Target, a bacterial cupin domain-containing protein: MEQLVEVINLWADEEGVSHFRDIKIPLNAHPMGGALSEPLKTSGLWFRQTEENQDLGWHPAPRRQLVVTLSGGVAELTASDGEARLIHPGDIVLVEDTFGQGHKSKAFDGLPRNSIFIALED

Starting binder, a nanobody (VHH): QVQLVESGGSLVQPGGSLRLSCAASGRTFSIREIGWFRQAPGKEREFVAAIYRKTGITNYADSAKGRFTLSRDNTKNTVYLQMNSLKPDDTAVYYCAALLSSRVPTVPEYYDYWGQGTQVTVSS

The predicted pose of the binder on its target:
Amino acid sequence: MEQLVEVINLWADEEGVSHFRDIKIPLNAHPMGGALSEPLKTSGLWFRQTEENQDLGWHPAPRRQLVVTLSGGVAELTASDGEARLIHPGDIVLVEDTFGQGHKSKAFDGLPRNSIFIALED
Amino acid sequence: QVQLVESGGSLVQPGGSLRLSCAASGRTFSIREIGWFRQAPGKEREFVAAIYRKTGITNYADSAKGRFTLSRDNTKNTVYLQMNSLKPDDTAVYYCAALLSSRVPTVPEYYDYWGQGTQVTVSS
Repeated sequence: MEQLVEVINLWADEEGVSHFRDIKIPLNAHPMGGALSEPLKTSGLWFRQTEENQDLGWHPAPRRQLVVTLSGGVAELTASDGEARLIHPGDIVLVEDTFGQGHKSKAFDGLPRNSIFIALED
Repeated sequence: QVQLVESGGSLVQPGGSLRLSCAASGRTFSIREIGWFRQAPGKEREFVAAIYRKTGITNYADSAKGRFTLSRDNTKNTVYLQMNSLKPDDTAVYYCAALLSSRVPTVPEYYDYWGQGTQVTVSS
């Protein structure tokens, strides 16, 4: 059994074009059972709920952050390189396209979502 | 490795119904979505529907909405495509496919494993 957590990473290249890639966060066996990653330093956390039929045009991420989708519908994120991804409840996105054209975001199925935004320290 | 086997394709009259099955085996826990595609003679493979394995959330092409329903039985690693109100335009070879990444399920080139197909023919 591989012990890792998959994270979808949305990032910007030097030209300000955003792209997707997949990151695997390794987990180490914990003495008390289960597995745990190395810690990530954070600077803030928000609970967020989107509206029905959310549809945001191009925008960069406000900061380097994890977006953890907890429940609700499916989001479609589109990077400025043209690739799109569907984000389901349980998915984690590391959003790092803090400059350039950014990304688009919409409710793929029109349903609202509940999520946590976790700002990461550099 | 994932193996996919479709079944249930046959000849039906317009307005009829048919249920296709896609049985998955191998490393099935790696499957994120199961998609159905179809290919009519002389045409490119087109998206029909996809179902997210863990939650059962579905995505349908416009041509399928209201007529086709995806469902799953994770205990049998099987996805079912119920097709109602069939039309001659639905005639095609139907393929199931497994998507292991978070890429959109509507693009056939993103799918990692494919079944061999099952023929559906709708004619009077």

The site centres on the target's E83 to L86 strand, with I8, V74, D91 and the loop residues H88 and F108 nearby. The binder's CDR3 lies against that strand, CDR1 reaches L86 and D91, and CDR2 covers V74, H88 and F108. Numbering is sequential along each chain, not by an antibody scheme. All structures and binding outcomes here are computed, not measured. Each variant is built on the reference, the best design so far.

S101V+R103K changes two CDR3 residues. S101 has no steady contact, while R103 forms a salt bridge with target E83 and rests against the like-charged R85. Checked in silico, it looks like a downgrade. No reliable pose emerges, so the contacts offer no explanation.

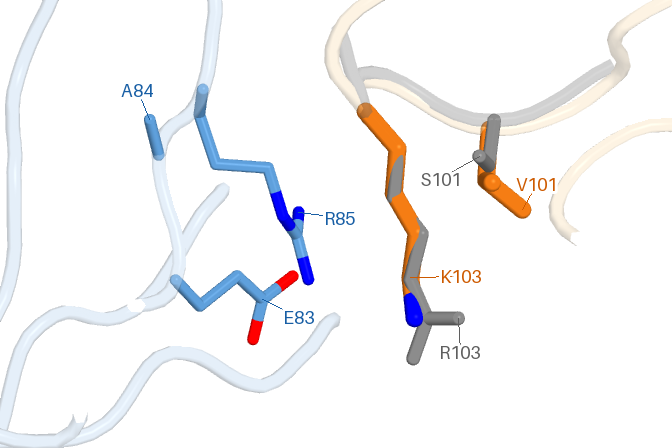
R103K and S101V near target E83, A84 and R85, with old side chains gray, new ones orange and target residues blue. Here and below, any dashes link polar atoms that lie close in one sampled model; the text counts only contacts that most of the models share.

E33H+I57L+R103W spans all three CDRs: E33 grazes target H88, I57 sits on V74, and R103 pairs with E83. Predicted binding is badly impaired, and the binder cannot be placed with confidence. Tryptophan cannot keep the salt bridge, though any of the three mutations may contribute.

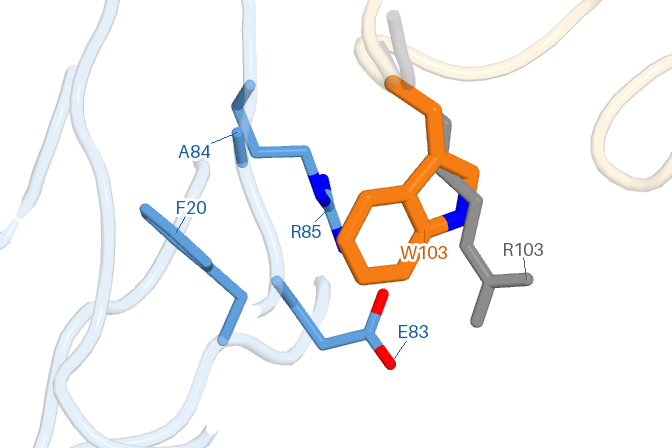
R103W beside target F20, E83, A84 and R85.

N59L+S101V replaces CDR2's N59, which lies against target F108, along with the uncontacted S101. Its computed effect is to weaken binding greatly, with no dependable pose. Leucine would seem a natural partner for an aromatic ring, and the loss is unexplained.

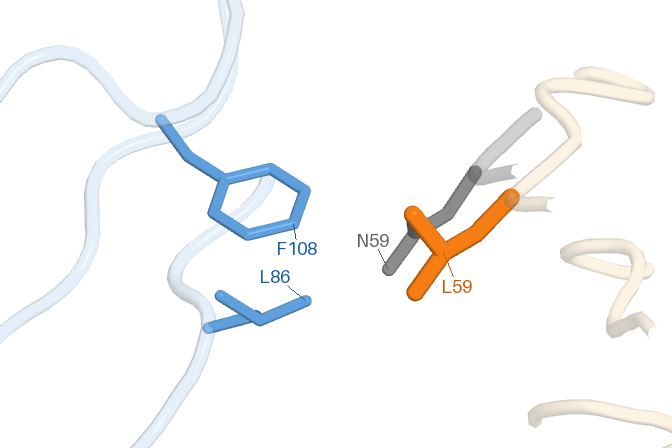
N59L with target L86 and F108.

Y52L+S102T alters Y52, which leans on target H88, and S102, which touches I8, hydrogen-bonds to R85 and pairs backbone to backbone with L86. Grafting it onto the reference sharply loosens the modelled grip, and the pose becomes uncertain. Threonine's extra methyl may crowd the backbone pairing.

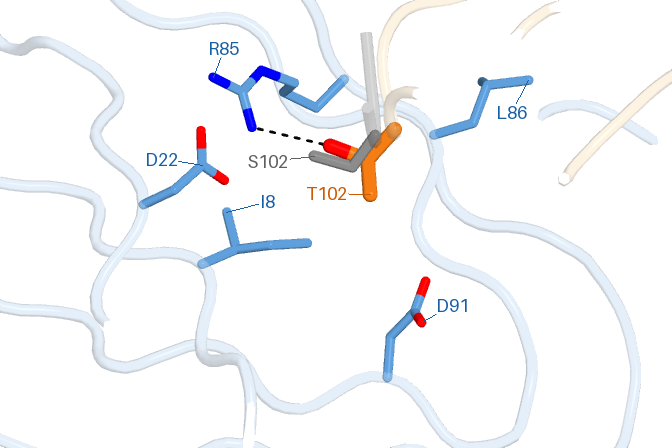
S102T among target I8, R85 and L86.

R32Y+I57M+S102T changes I57 on target V74, S102 on the strand, and CDR1's R32, which hydrogen-bonds to the target's L86 backbone and forms a salt bridge with D91. In this variant the predicted hold is far weaker, with no trustworthy placement. Tyrosine lacks the charge to pair with D91, one plausible cause among several.

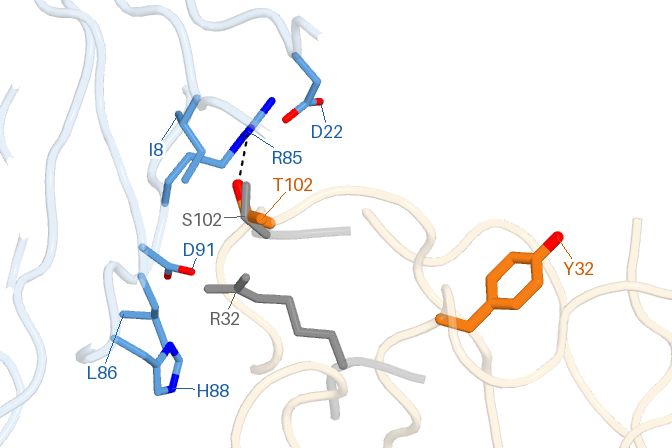
S102T and R32Y near target I8, R85, L86 and D91.

Y52S+R53L+Y110N removes the ring resting on target H88 and changes R53 and Y110, neither of which has a steady contact. In silico, affinity improves, and this variant becomes the reference. S52 only brushes H88, and L53 and N110 make no lasting contact. Elsewhere, binder E33 gains a hydrogen bond to H88, binder T55 settles against that same histidine, and binder K54 forms a salt bridge with target D91. A smaller residue at 52 may let its neighbours approach, but no variant isolates it.

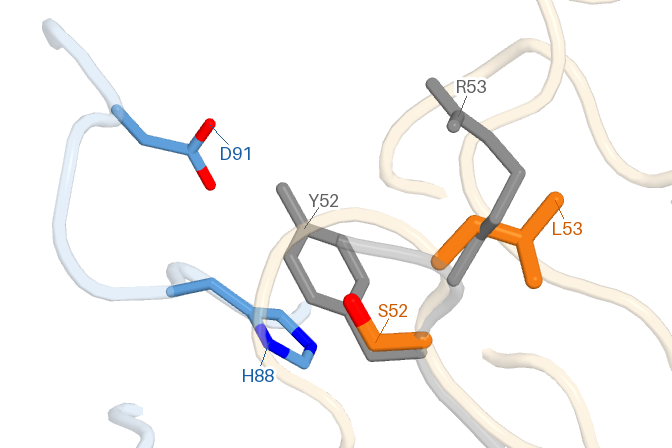
Y52S and R53L with target H88 and D91.

S101V+R103K returns on this background, where S101 grazes target D22 and R103 still pairs with E83 beside R85. Checked in silico, it looks like an upgrade, and it is carried forward. V101 packs against D22, and K103 lies along R85 without the salt bridge or the close approach of like charges. The contacts just gained by binder E33, K54 and T55 drop away. Better packing and less repulsion may outweigh those losses. The same pair sets the starting design back, so its value depends on the surrounding sequence.

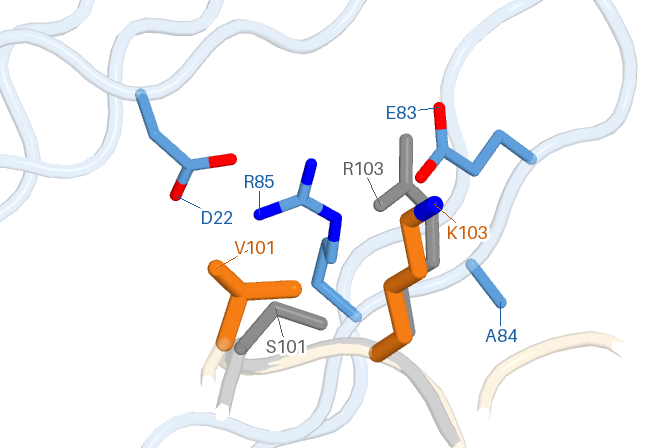
R103K and S101V near target D22, E83 and R85.

I57S+K103R shrinks I57, now touching target V74 and H88, and restores arginine where K103 meets R85. Modelled binding is severely impaired, with no reliable pose. Lost hydrophobic packing and renewed charge repulsion are both possible reasons.

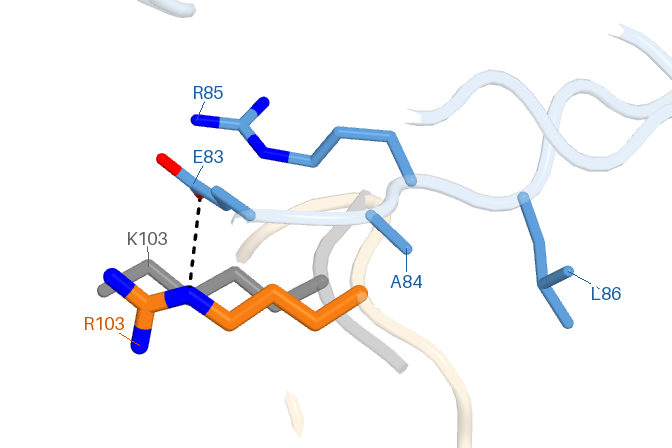
K103R beside the target's E83 to L86 strand.

R32Y+N59M+K103Y replaces the binder's link to target L86 and D91, its light touch on F108 and its contact with R85. The predicted effect is to weaken binding greatly, leaving the placement uncertain. Losing the D91 salt bridge is again a suspect.

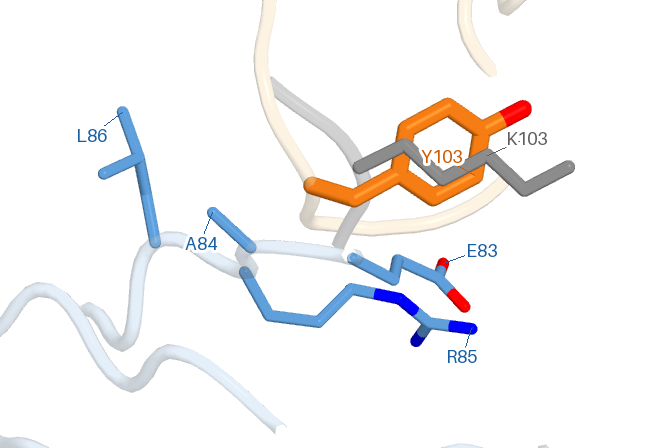
K103Y near target E83 to L86, with the variant laid onto the earlier design's pose.

T106S+V107Y changes two CDR3 residues without steady target contacts. Grafting it onto the reference improves the computed grip, and both mutations are kept. Neither new residue makes a steady contact either, so the interface does not explain the gain. An effect on the loop's shape is possible.

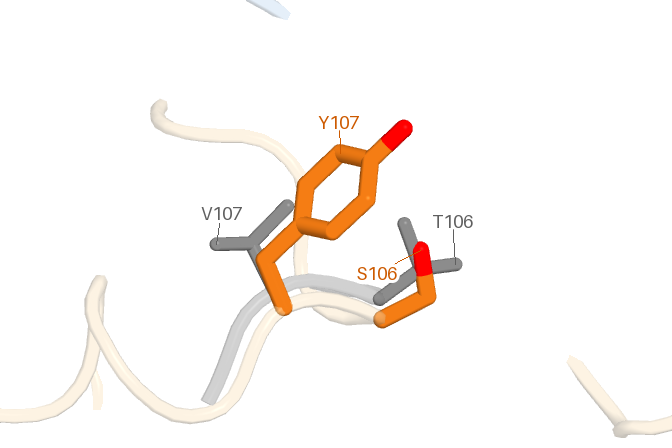
T106S and V107Y, with no target residue close enough to draw.

S52Y+K103R+V104Y reverts S52, which skims target H88, and K103, which rests on R85. It also enlarges V104, which sits on target A84 and L86. In this variant the predicted hold is much weaker, and no convincing pose is found. Tyrosine may be too bulky at 104, though the reversions could also cost something.

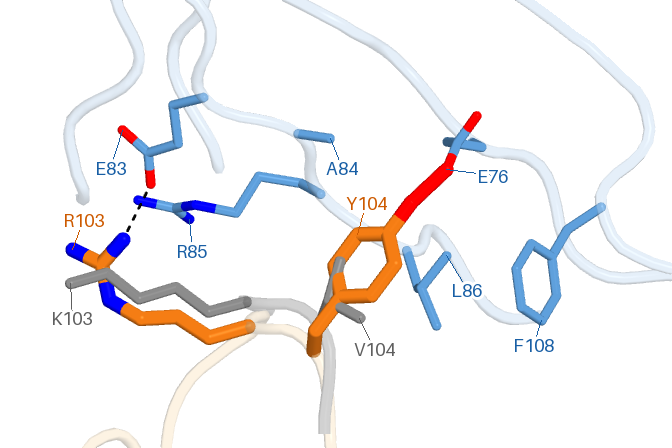
V104Y and K103R near target E83, A84, R85 and L86.

R32M+K54E+I57Y changes R32, bonded to target L86 and D91, K54, now without a steady partner, and I57, which covers target V74, H88 and P89. In silico, affinity falls far below the reference, with no dependable pose. Removing positive charge near D91 and putting a ring in isoleucine's place could each hurt.

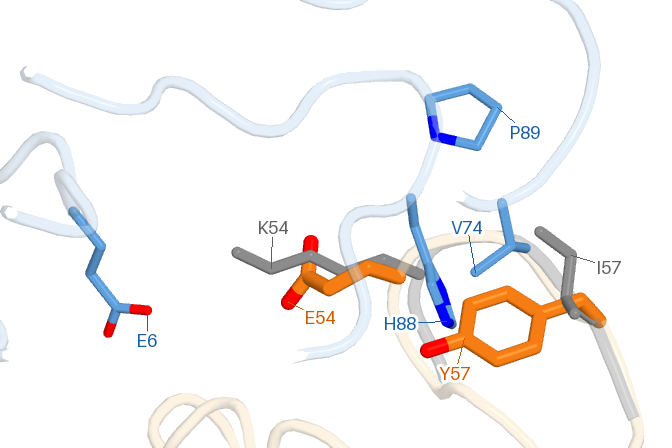
I57Y and K54E near target E6, V74, H88 and P89, with the variant laid onto the earlier design's pose.

S102D+K103Y alters neighbours that both touch target R85, with S102 also contacting I8 and the L86 backbone. Checked in silico, it looks like a major downgrade, and the pose is unresolved. Aspartate might be expected to suit R85, but its size and charge may fit poorly beside I8 and the paired backbones.

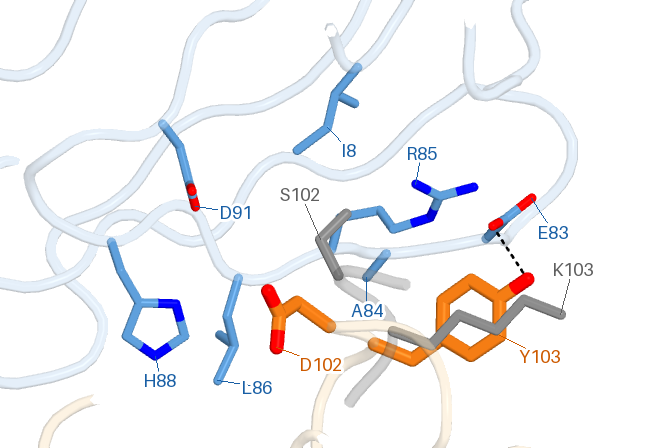
S102D and K103Y among target I8, E83, R85 and L86.

F29Y+R32K+S102K changes F29, which rests on target M1, and the two residues hydrogen-bonded to the target's L86 backbone. Predicted binding is heavily impaired, with no secure placement. Lysine at 32 keeps the charge but may not reproduce arginine's simultaneous bonds to L86 and D91, while at 102 it may be too long and be repelled by R85.

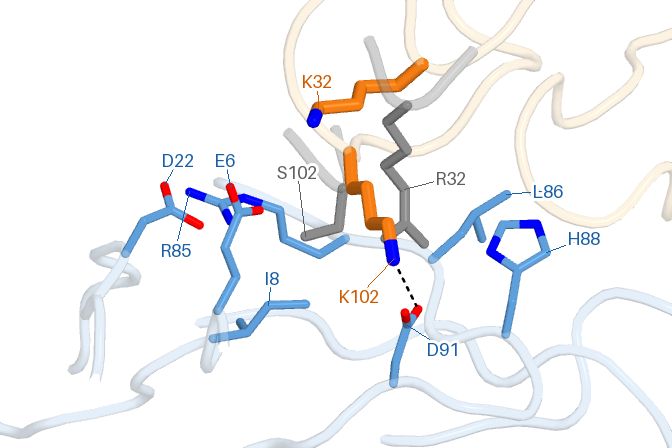
S102K and R32K near target I8, R85, L86 and D91.

I57P+N59D replaces I57, on target V74, H88 and P89, and N59, which just reaches F108. Its modelled effect is to weaken binding. P57 has no steady contact, and binder V101 leaves target D22. D59 does pack against F108, and binder E33 and T58 engage H88, but these gains apparently fail to make up for the lost packing.

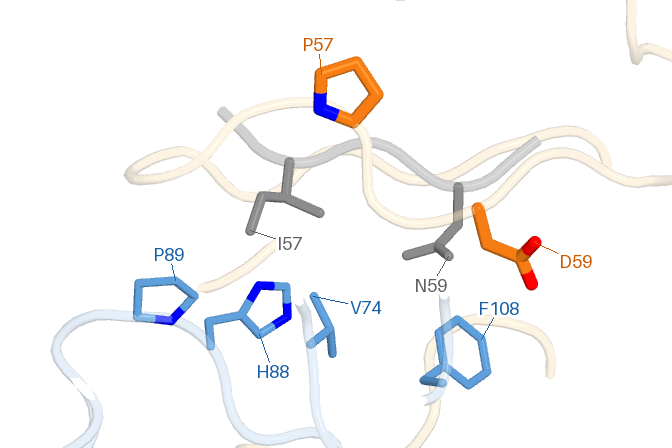
I57P and N59D with target V74, H88, P89 and F108.

E33D+V104N shortens E33, which grazes target H88, and puts a polar residue where V104 meets A84 and L86. Grafting it onto the reference loosens the predicted grip. D33 has no steady contact, and N104 keeps L86 but loses A84, although binder T55 gains packing on H88. An amide probably suits this nonpolar patch less well than valine.

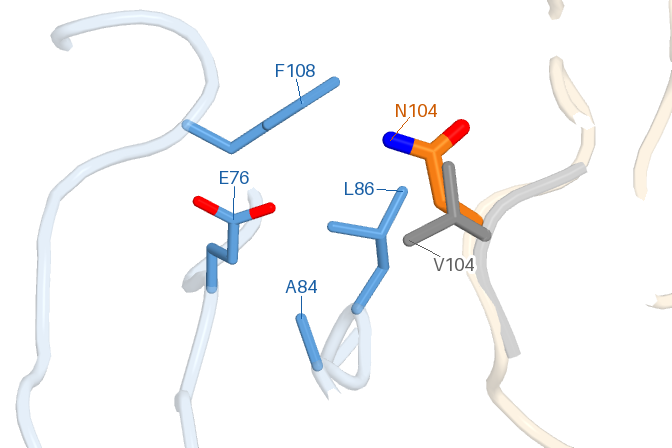
V104N near target E76, A84, L86 and F108.

The best design overall carries Y52S+R53L+S101V+R103K+T106S+V107Y+Y110N. It has a confidently modelled interface and is predicted to bind far better than the start.

Its sequence: QVQLVESGGSLVQPGGSLRLSCAASGRTFSIREIGWFRQAPGKEREFVAAISLKTGITNYADSAKGRFTLSRDNTKNTVYLQMNSLKPDDTAVYYCAALLVSKVPSYPENYDYWGQGTQVTVSS

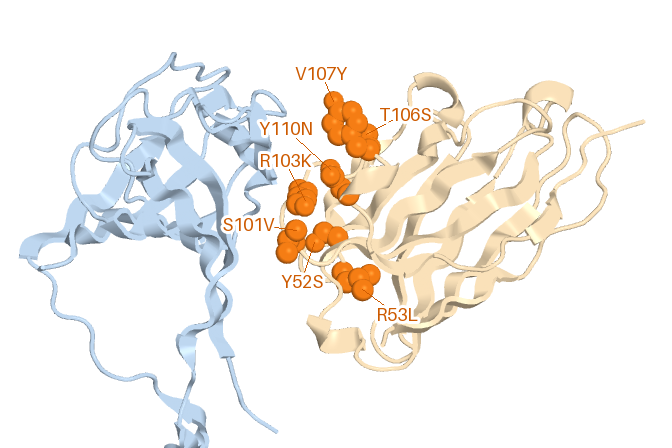
The whole final complex, with the target pale blue, the binder pale orange and side chains that differ from the start as orange spheres.

The predictions favor a CDR3 that fits closely against the target's E83 to L86 strand. A small serine at binder position 102 bonds to R85 and the L86 backbone, while compact, nonpolar V104 and P105 cover the A84 and L86 patch. Valine at 101, on target D22, and lysine at 103, on R85, help as a pair, but only once Y52S+R53L+Y110N is present. T106S+V107Y also helps, without direct contact.

Outside CDR3, they favor arginine at binder position 32 for target L86 and D91, and isoleucine at 57 for V74, H88 and P89. Binder T55 adds a hydrogen bond to H88, and F29 rests on target M1. They argue against replacing R32 or I57, enlarging S102, putting an aromatic at 103, or making 104 bulky or polar. Each of those mutations appears only alongside others, so these cautions are inferences.